# Minibinder variants against Bacteroidota Cas2

Target, the CRISPR-associated protein Cas2 from Bacteroidota (possibly a single domain): MSCYIINYDLNNSKDYESLFKAIKSYGTWAKVLKSCWAIVTTKTAAEVRNHLASVMDSDDGLFVVKSGGEGAWRNLDPTVSDWLKKNL

Starting minibinder, 93 residues: QILKMDKAGLKIVLNQLNSLIEEVGIAPAETSLLVVAAYDKLENAKESDYQEIANLIRKAAELYIIELKKKPYNKEYAKRAEEILAEIKAIQQ

Computed backbone of the complex, before any changes:
């Protein structure tokens, strides 16, 4: 199992619904910031990128990186903070 | 507003639950998958599908309430989830 940090820039699109559904389909996820999510999966970063890109517009930005296990944050909801402590 | 057991009413309640989950920022895996399944079935739903979709939404809300109540800092979120559960139960009556 690997934890991935997912960041995106959605341009003039209304594809939020499809993208959020795709991210949630991994089952283990957190919405960290408005355009930043974390997931846990057995898939590779390239597989996650390809899956999410398939529901995004061609001009949207997408960045998927594997967690190194260390993180720091501030002003996150306690629920998200607890999730990150457990899963990064 | 009295929601009916139809595509529009189910979409409204499902959107309310999904919006709450996104505001909280996490959900248990089963809750998340039930919400995704409810959206998938609703997309091309016929009237014969509506009770199944309502059952998915209700179960997702029930599981989510249990999760939210594990921590006192989620008390207000749990109240909102209970209101959503009451609404889907009312639709099913």
């Amino acid at each position: 199992m690997s934890c991935y940090i997912i960041n995106y820039d959605l341009n003039n699109s209304k594809d939020y619904e499809s993208l959020f559904k795709a991210i949630k389909s991994y089952g283990t996820w957190a919405k960290v910031l408005k355009s930043c999510w974390a997931i846990v999966t057995t898939k590779t970063a390239a597989e996650v990128r390809n899956h999410l890109a398939s529901v995004m517009d061609s001009d949207d930005g997408l960045f998927v990186v594997k967690s190194g296990g260390e993180g720091a944050w501030r002003n996150l909801d306690p629920t998200v903070s607890d999730w990150l402590k457990k899963n990064l | 507003q009295i929601l009916k057991m139809d595509k529009a009413g189910l979409k409204i309640v499902l959107n309310q639950l999904n919006s709450l989950i996104e505001e909280v920022g996490i959900a248990p895996a089963e809750t998340s998958l039930l919400v995704v399944a409810a959206y998938d079935k609703l997309e091309n739903a016929k009237e014969s599908d509506y009770q199944e979709i309502a059952n998915l939404i209700r179960k997702a809300a029930e599981l989510y309430i249990i999760e939210l109540k594990k921590k006192p800092y989620n008390k207000e979120y749990a109240k909102r989830a209970e209101e959503i559960l009451a609404e889907i139960k009312a639709i099913q009556q």

All structures and binding outcomes here are computational predictions, and none comes from an assay.

## The site

The target presents a helix carrying Lys21, Lys24 and Ser25, followed by Gly27 and a strand from Thr28 to Lys31. A second patch runs from Asp77 to Trp83. The binder meets this surface mainly with helices 1 and 2, the loop joining them, and a later loop ahead of helix 4.

Each mutant is built on the best design so far, called the reference, and compared with it. Mutations are always in the binder, and target residues are identified as such.

## The first loop and its flanking helices

Pro28→Gly changes a loop residue that only grazes target Gly27. Introducing it decreases the binder's predicted affinity. No dependable bound structure emerges, so the new contacts are unknown. Since proline contributes so little contact, its value may lie in stiffening the approach to helix 2.

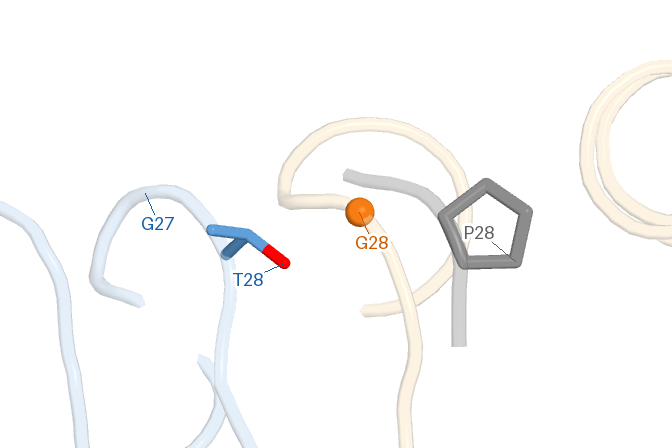
Pro28→Gly beside target Gly27 and Thr28, with the old side chain in gray, the new in orange and target residues in blue. In every panel, a dashed line is a polar contact in that particular model; a bond that most other predictions lack is treated as absent in the text.

Ser32→Thr comes paired with Tyr73→Asn. In helix 2, Ser32 lies against target Trp29 and hydrogen bonds to it, while Tyr73, in the later loop, rests on target Pro78 and Thr79 and hydrogen bonds to Asp82. This variant is predicted to bind less strongly, and its placement is uncertain. Either the added methyl group or the missing aromatic ring could be responsible.

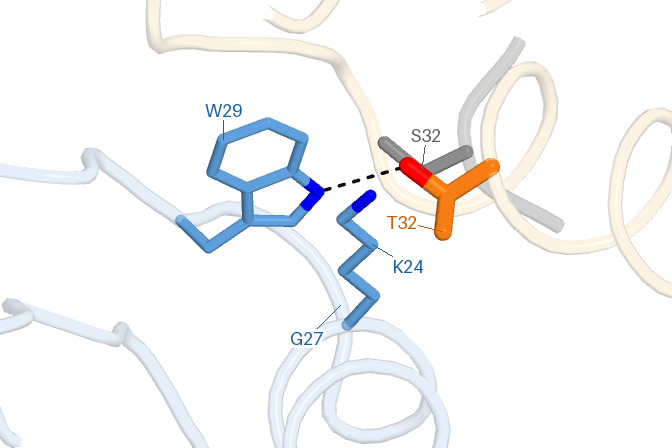
Ser32→Thr with target Lys24, Gly27 and Trp29.

Ala29→Gln and Val36→Ala both alter helix 2, where Ala29 touches target Gly27 and Val36 leans on target Lys21 and Lys24. The binder with both is predicted to underperform the reference and has no well-defined position on the target. Alanine may cover the lysines' hydrocarbon stems less well, although the glutamine's effect cannot be separated out.

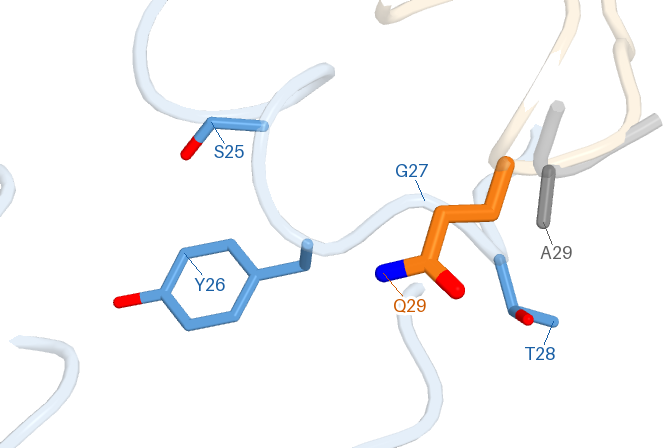
Ala29→Gln with target Ser25, Tyr26, Gly27 and Thr28.

Gly25→Leu adds a side chain where the first loop makes a backbone-to-backbone hydrogen bond with target Lys31. It would seem to leave predicted affinity higher. Leucine keeps that bond and nestles against target Lys31, Asp77 and Val80. New backbone hydrogen bonds link binder Val24 to target Thr79, and binder Ala27 to target Thr28 and Trp29, while binder Asn18, Glu22 and Val36 lose contacts with target Lys24. A more closely seated loop plausibly outweighs those losses, and this mutant becomes the reference.

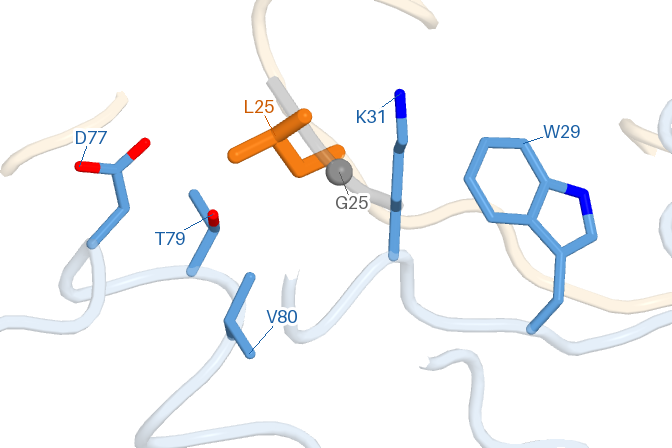
Gly25→Leu with target Trp29, Lys31, Asp77, Thr79 and Val80.

## Helix 2 and the two contact loops

Ser32→Gln and Asp40→Glu lengthen two polar side chains. Ser32 now hydrogen bonds to target Trp29 and the backbone of target Lys24, and Asp40 forms a salt bridge with target Lys21. Introducing the pair sharply decreases computed affinity and leaves the complex poorly defined. Glutamate preserves the charge, which makes crowding at position 32 a reasonable suspicion, though the salt bridge may suffer too.

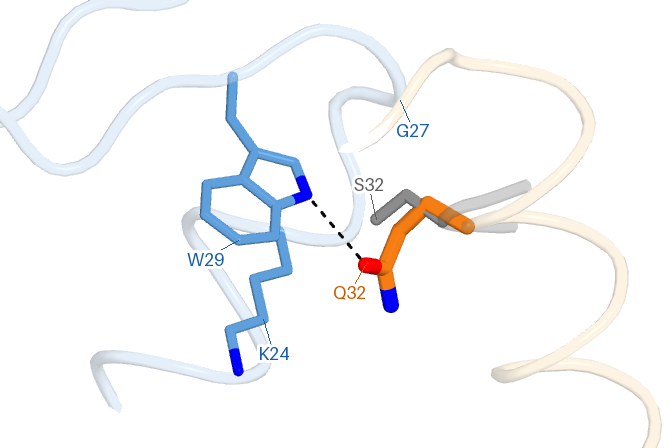
Ser32→Gln with target Lys24, Gly27 and Trp29.

Ser32→Leu, made alone, replaces that same hydrogen-bonding serine with a larger, nonpolar residue. The variant is expected to bind much less strongly. There is no reliable structure to inspect, but the loss belongs to this position. Leucine cannot make the hydroxyl's bonds and is probably too bulky so near the target backbone.

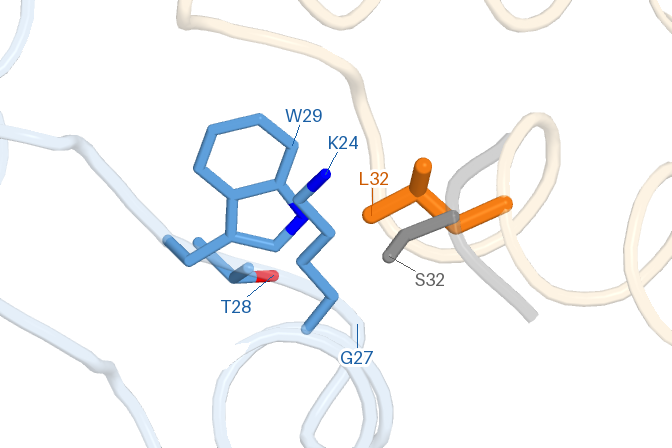
Ser32→Leu with target Lys24, Gly27, Thr28 and Trp29.

Tyr73→Asn next appears by itself. In this reference, the tyrosine lies across target Pro78, Thr79 and Asp82, hydrogen bonding to Asp82 and the Pro78 backbone. The binder with asparagine underperforms the reference in the predictions, and its contacts are unresolved. Asparagine can hydrogen bond, but presumably lacks the reach and broad surface of the ring.

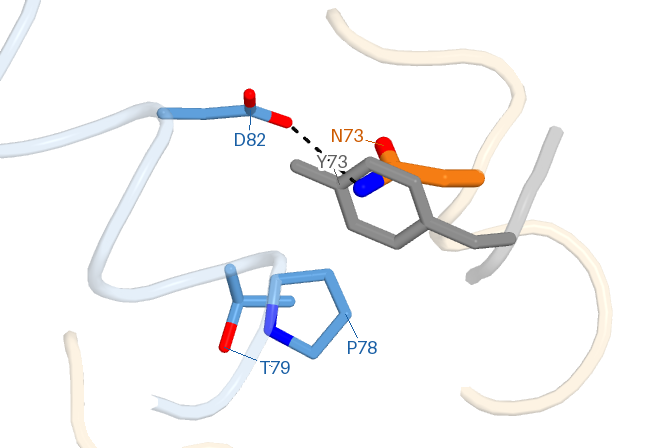
Tyr73→Asn with target Pro78, Thr79 and Asp82.

Ala27→Lys is combined with Val36→Ser. Ala27 sits against target Trp29 and bonds through its backbone to target Thr28 and Trp29, while Val36 touches target Lys21. The pair appears to leave modelled affinity lower, with no clear binding arrangement. Lysine brings bulk and positive charge toward a lysine-rich site, and serine gives up nonpolar surface, so either could hurt.

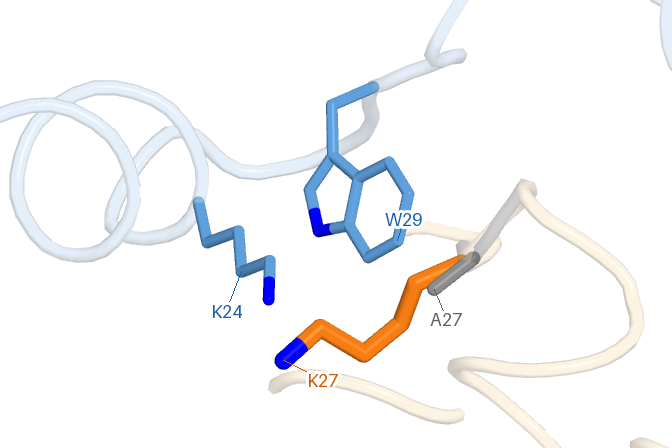
Ala27→Lys with target Lys24 and Trp29.

Glu43→Lys changes a helix 2 residue with no lasting target contact, and the accompanying Tyr73→Glu removes the ring from target Pro78, Thr79 and Asp82. Introducing both greatly decreases predicted affinity, and the binder cannot be placed reliably. Besides losing the ring's packing, Glu73 might repel target Asp82, but the charge reversal at position 43 may also contribute.

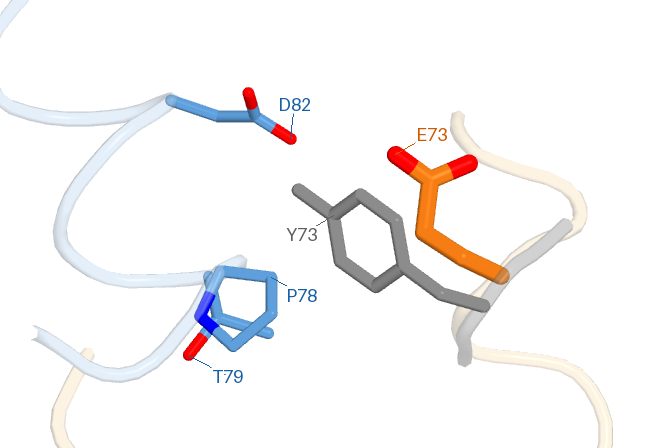
Tyr73→Glu with target Pro78, Thr79 and Asp82.

## Along the target's strand and lysine-bearing helix

Ile21→Met alters a helix 1 contact with target Trp29, and Ala29→Arg enlarges the residue facing target Gly27. The binder with both is predicted to outbind the reference. Each new residue keeps its predecessor's partner. Binder Asn18 and Glu22 regain contacts with target Lys24, and binder Leu33 reaches target Gly27. The helices may settle more favorably, though neither mutation can be credited alone. Both are carried forward alongside Leu25.

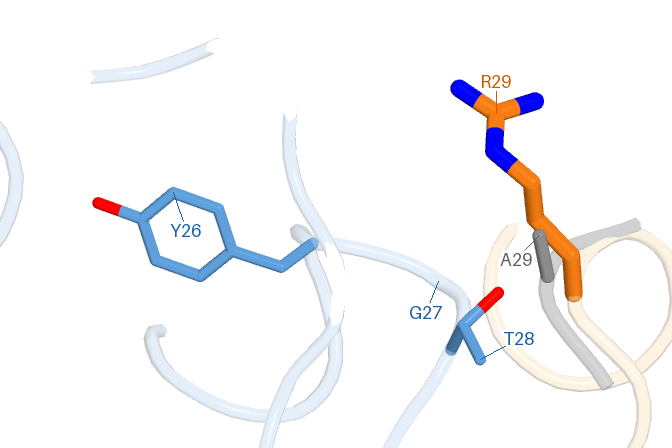
Ala29→Arg with target Tyr26, Gly27 and Thr28.

Glu30→Asp and Val36→Glu follow in helix 2. Glu30 has no consistent partner, whereas Val36 now lies against target Lys21, Lys24 and Ser25. It would seem that the pair leaves computed affinity lower. Glu36 forms a salt bridge with target Lys21 and still touches Lys24, but no longer Ser25. Binder Glu22 loses its packing against target Lys24, although contacts are gained around the first loop. An exposed salt bridge may not repay the loss of valine's nonpolar fit, and aspartate may also destabilize the helix.

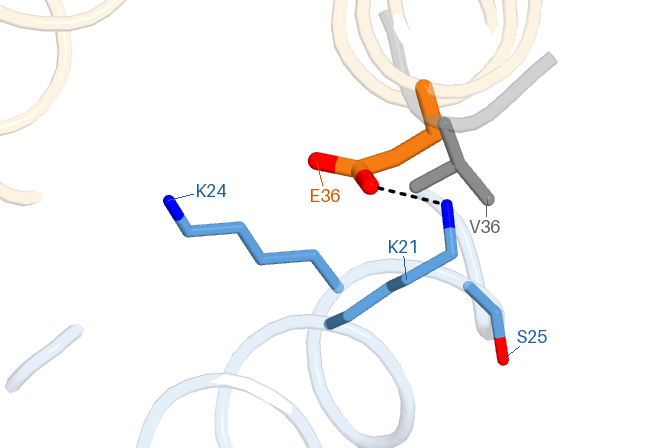
Val36→Glu with target Lys21, Lys24 and Ser25.

Val24→Ala trims a residue whose backbone hydrogen bonds to target Thr79, while Ala27→Val enlarges one resting on target Trp29. Introducing them together causes a large drop in predicted affinity. The resulting structure is too uncertain to show why. A branched side chain may crowd the tryptophan, or the end of helix 1 may need its valine.

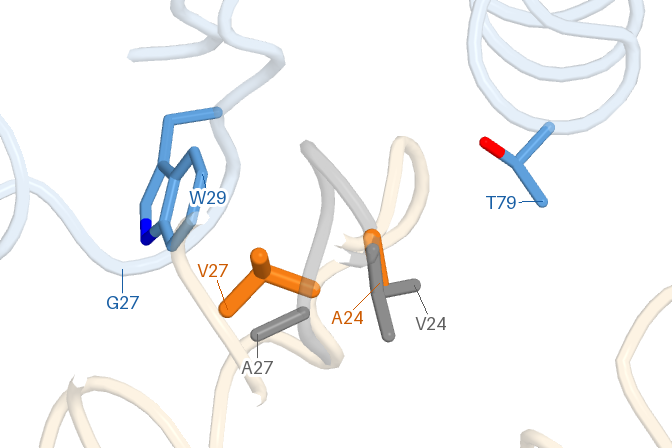
Ala27→Val and Val24→Ala, overlaid on the reference's bound position, with target Gly27, Trp29 and Thr79.

Arg29→Lys and Ser32→Thr replace two residues that touch target Gly27, with Ser32 also hydrogen bonding to target Trp29 and the Lys24 backbone. The variant is predicted to bind far less strongly and yields no trustworthy complex. Threonine retains a hydroxyl, so its branching may be the difficulty, in keeping with the other enlargements at position 32. Losing arginine's guanidinium group could matter as well.

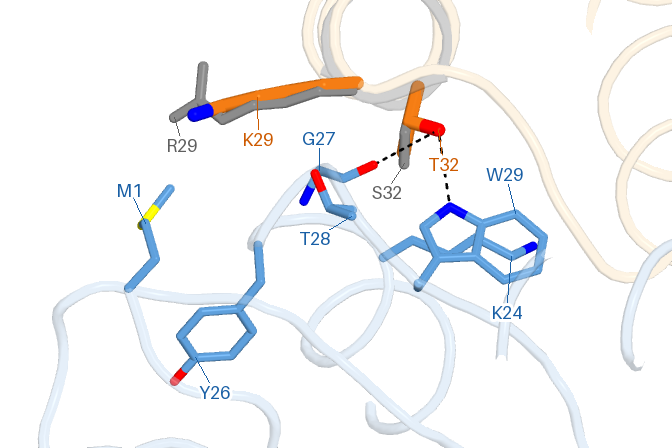
Ser32→Thr and Arg29→Lys with target residues including Lys24, Tyr26, Gly27, Thr28 and Trp29.

Ile26→Leu reshapes a loop residue tucked against target Ala30, Thr79 and Trp83, and Ser32→Tyr puts a ring where serine meets target Lys24, Gly27 and Trp29. This binder is expected to underperform the reference by a wide margin. Its contacts cannot be assigned. Tyrosine is probably too large for the space, which leaves the effect of Leu26 unknown.

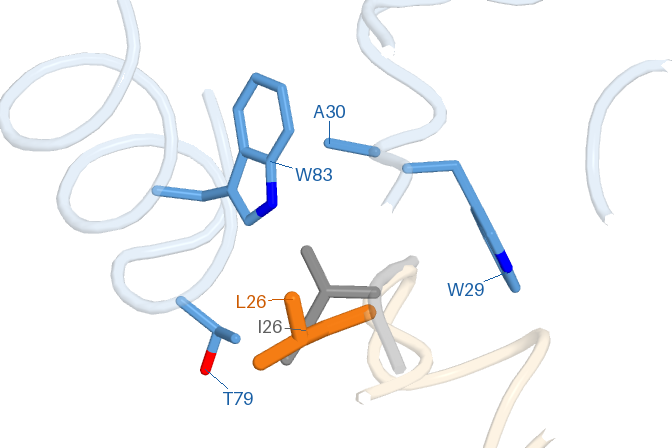
Ile26→Leu with target Trp29, Ala30, Thr79 and Trp83.

## The end of helix 1

Asp6→Thr changes a loop residue with no stable target contact. With it, Leu25→Gly removes the side chain lying against target Lys31, Asp77 and Val80. The pair would seem to leave predicted affinity much higher, and the mutant becomes the reference. Gly25 keeps the backbone bond to target Lys31, while target Thr79 gains a hydrogen bond from binder Asn74 and loses the one from binder Val24.

These contacts do not explain so large a gain, especially as leucine outranks glycine in the starting background. The preference may shift once Met21 and Arg29 are present, or Thr6 may help indirectly.

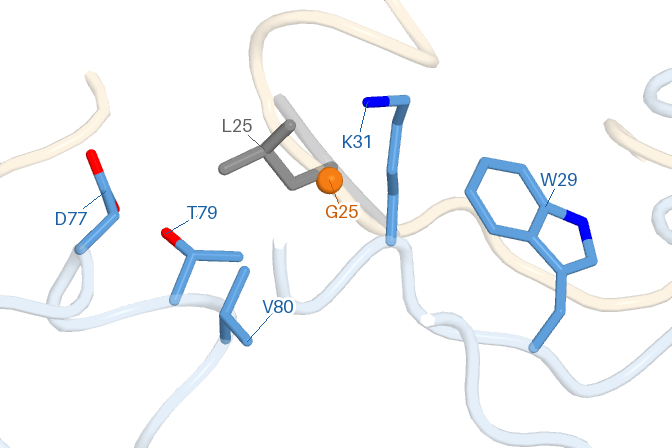
Leu25→Gly with target Trp29, Lys31, Asp77, Thr79 and Val80.

Glu22→Val and Val24→Arg both fall in helix 1. Glu22 lies along target Phe20 and Lys24 and forms a salt bridge with the latter, while Val24 touches target Thr79. Together they appear to leave modelled affinity far lower. Val22 contacts target Phe20 and Lys31 but cannot make the salt bridge. Arg24 touches and hydrogen bonds to target Thr79, while binder Tyr73 stops packing against target Pro78 and Thr79, and binder Ile26 trades target Ala30 for Val80. The lost charge pair and the disturbed tyrosine are both plausible causes.

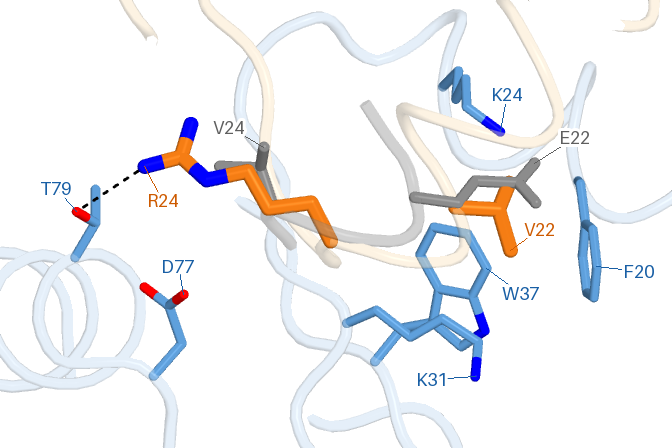
Glu22→Val and Val24→Arg with target Phe20, Lys24, Lys31, Trp37, Asp77 and Thr79.

## The whole interface

The best design carries Asp6→Thr, Ile21→Met and Ala29→Arg. It has a well-defined modelled interface and is predicted to bind far more strongly than the start.

Its sequence: QILKMTKAGLKIVLNQLNSLMEEVGIAPRETSLLVVAAYDKLENAKESDYQEIANLIRKAAELYIIELKKKPYNKEYAKRAEEILAEIKAIQQ

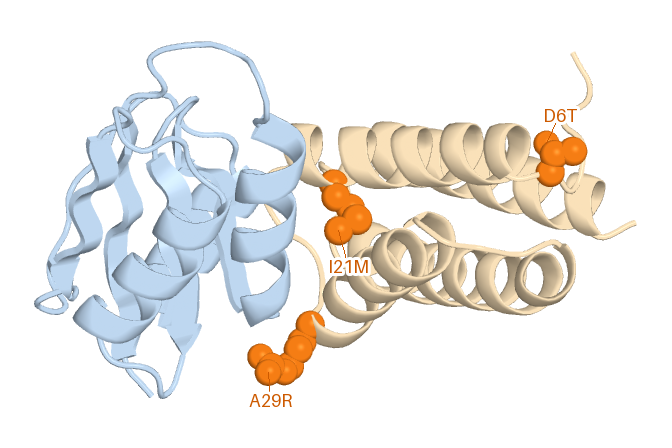
The final complex, with the target in pale blue, the binder in pale orange and side chains that differ from the start as orange spheres.

The predictions favor small residues beside target Trp29. The clearest case is binder Ser32, whose hydroxyl bonds to that tryptophan: every mutant with a larger residue there ranks lower, although only leucine is tested alone. Binder Ala27 also seems best kept small, on the evidence of paired mutations. Nearby, the favored design uses nonpolar Met21 against target Trp29 and Ile26 against target Ala30, Thr79 and Trp83. Its Arg29 covers target Gly27 and hydrogen bonds to target Thr28 and the Tyr26 backbone. Binder position 25 pairs with the target Lys31 backbone as either glycine or leucine, and the better choice may depend on its neighbors.

At the edges, the predictions favor aromatic Tyr73 on the target's Pro78–Asp82 patch, acidic Glu22 and Asp40 opposite target Lys24 and Lys21, and compact nonpolar residues at binder positions 24 and 36. They disfavor bulk at position 32, glycine in place of Pro28 and shorter polar replacements for Tyr73. A new salt bridge or hydrogen bond is no assurance of better predicted binding when existing packing is lost along with it.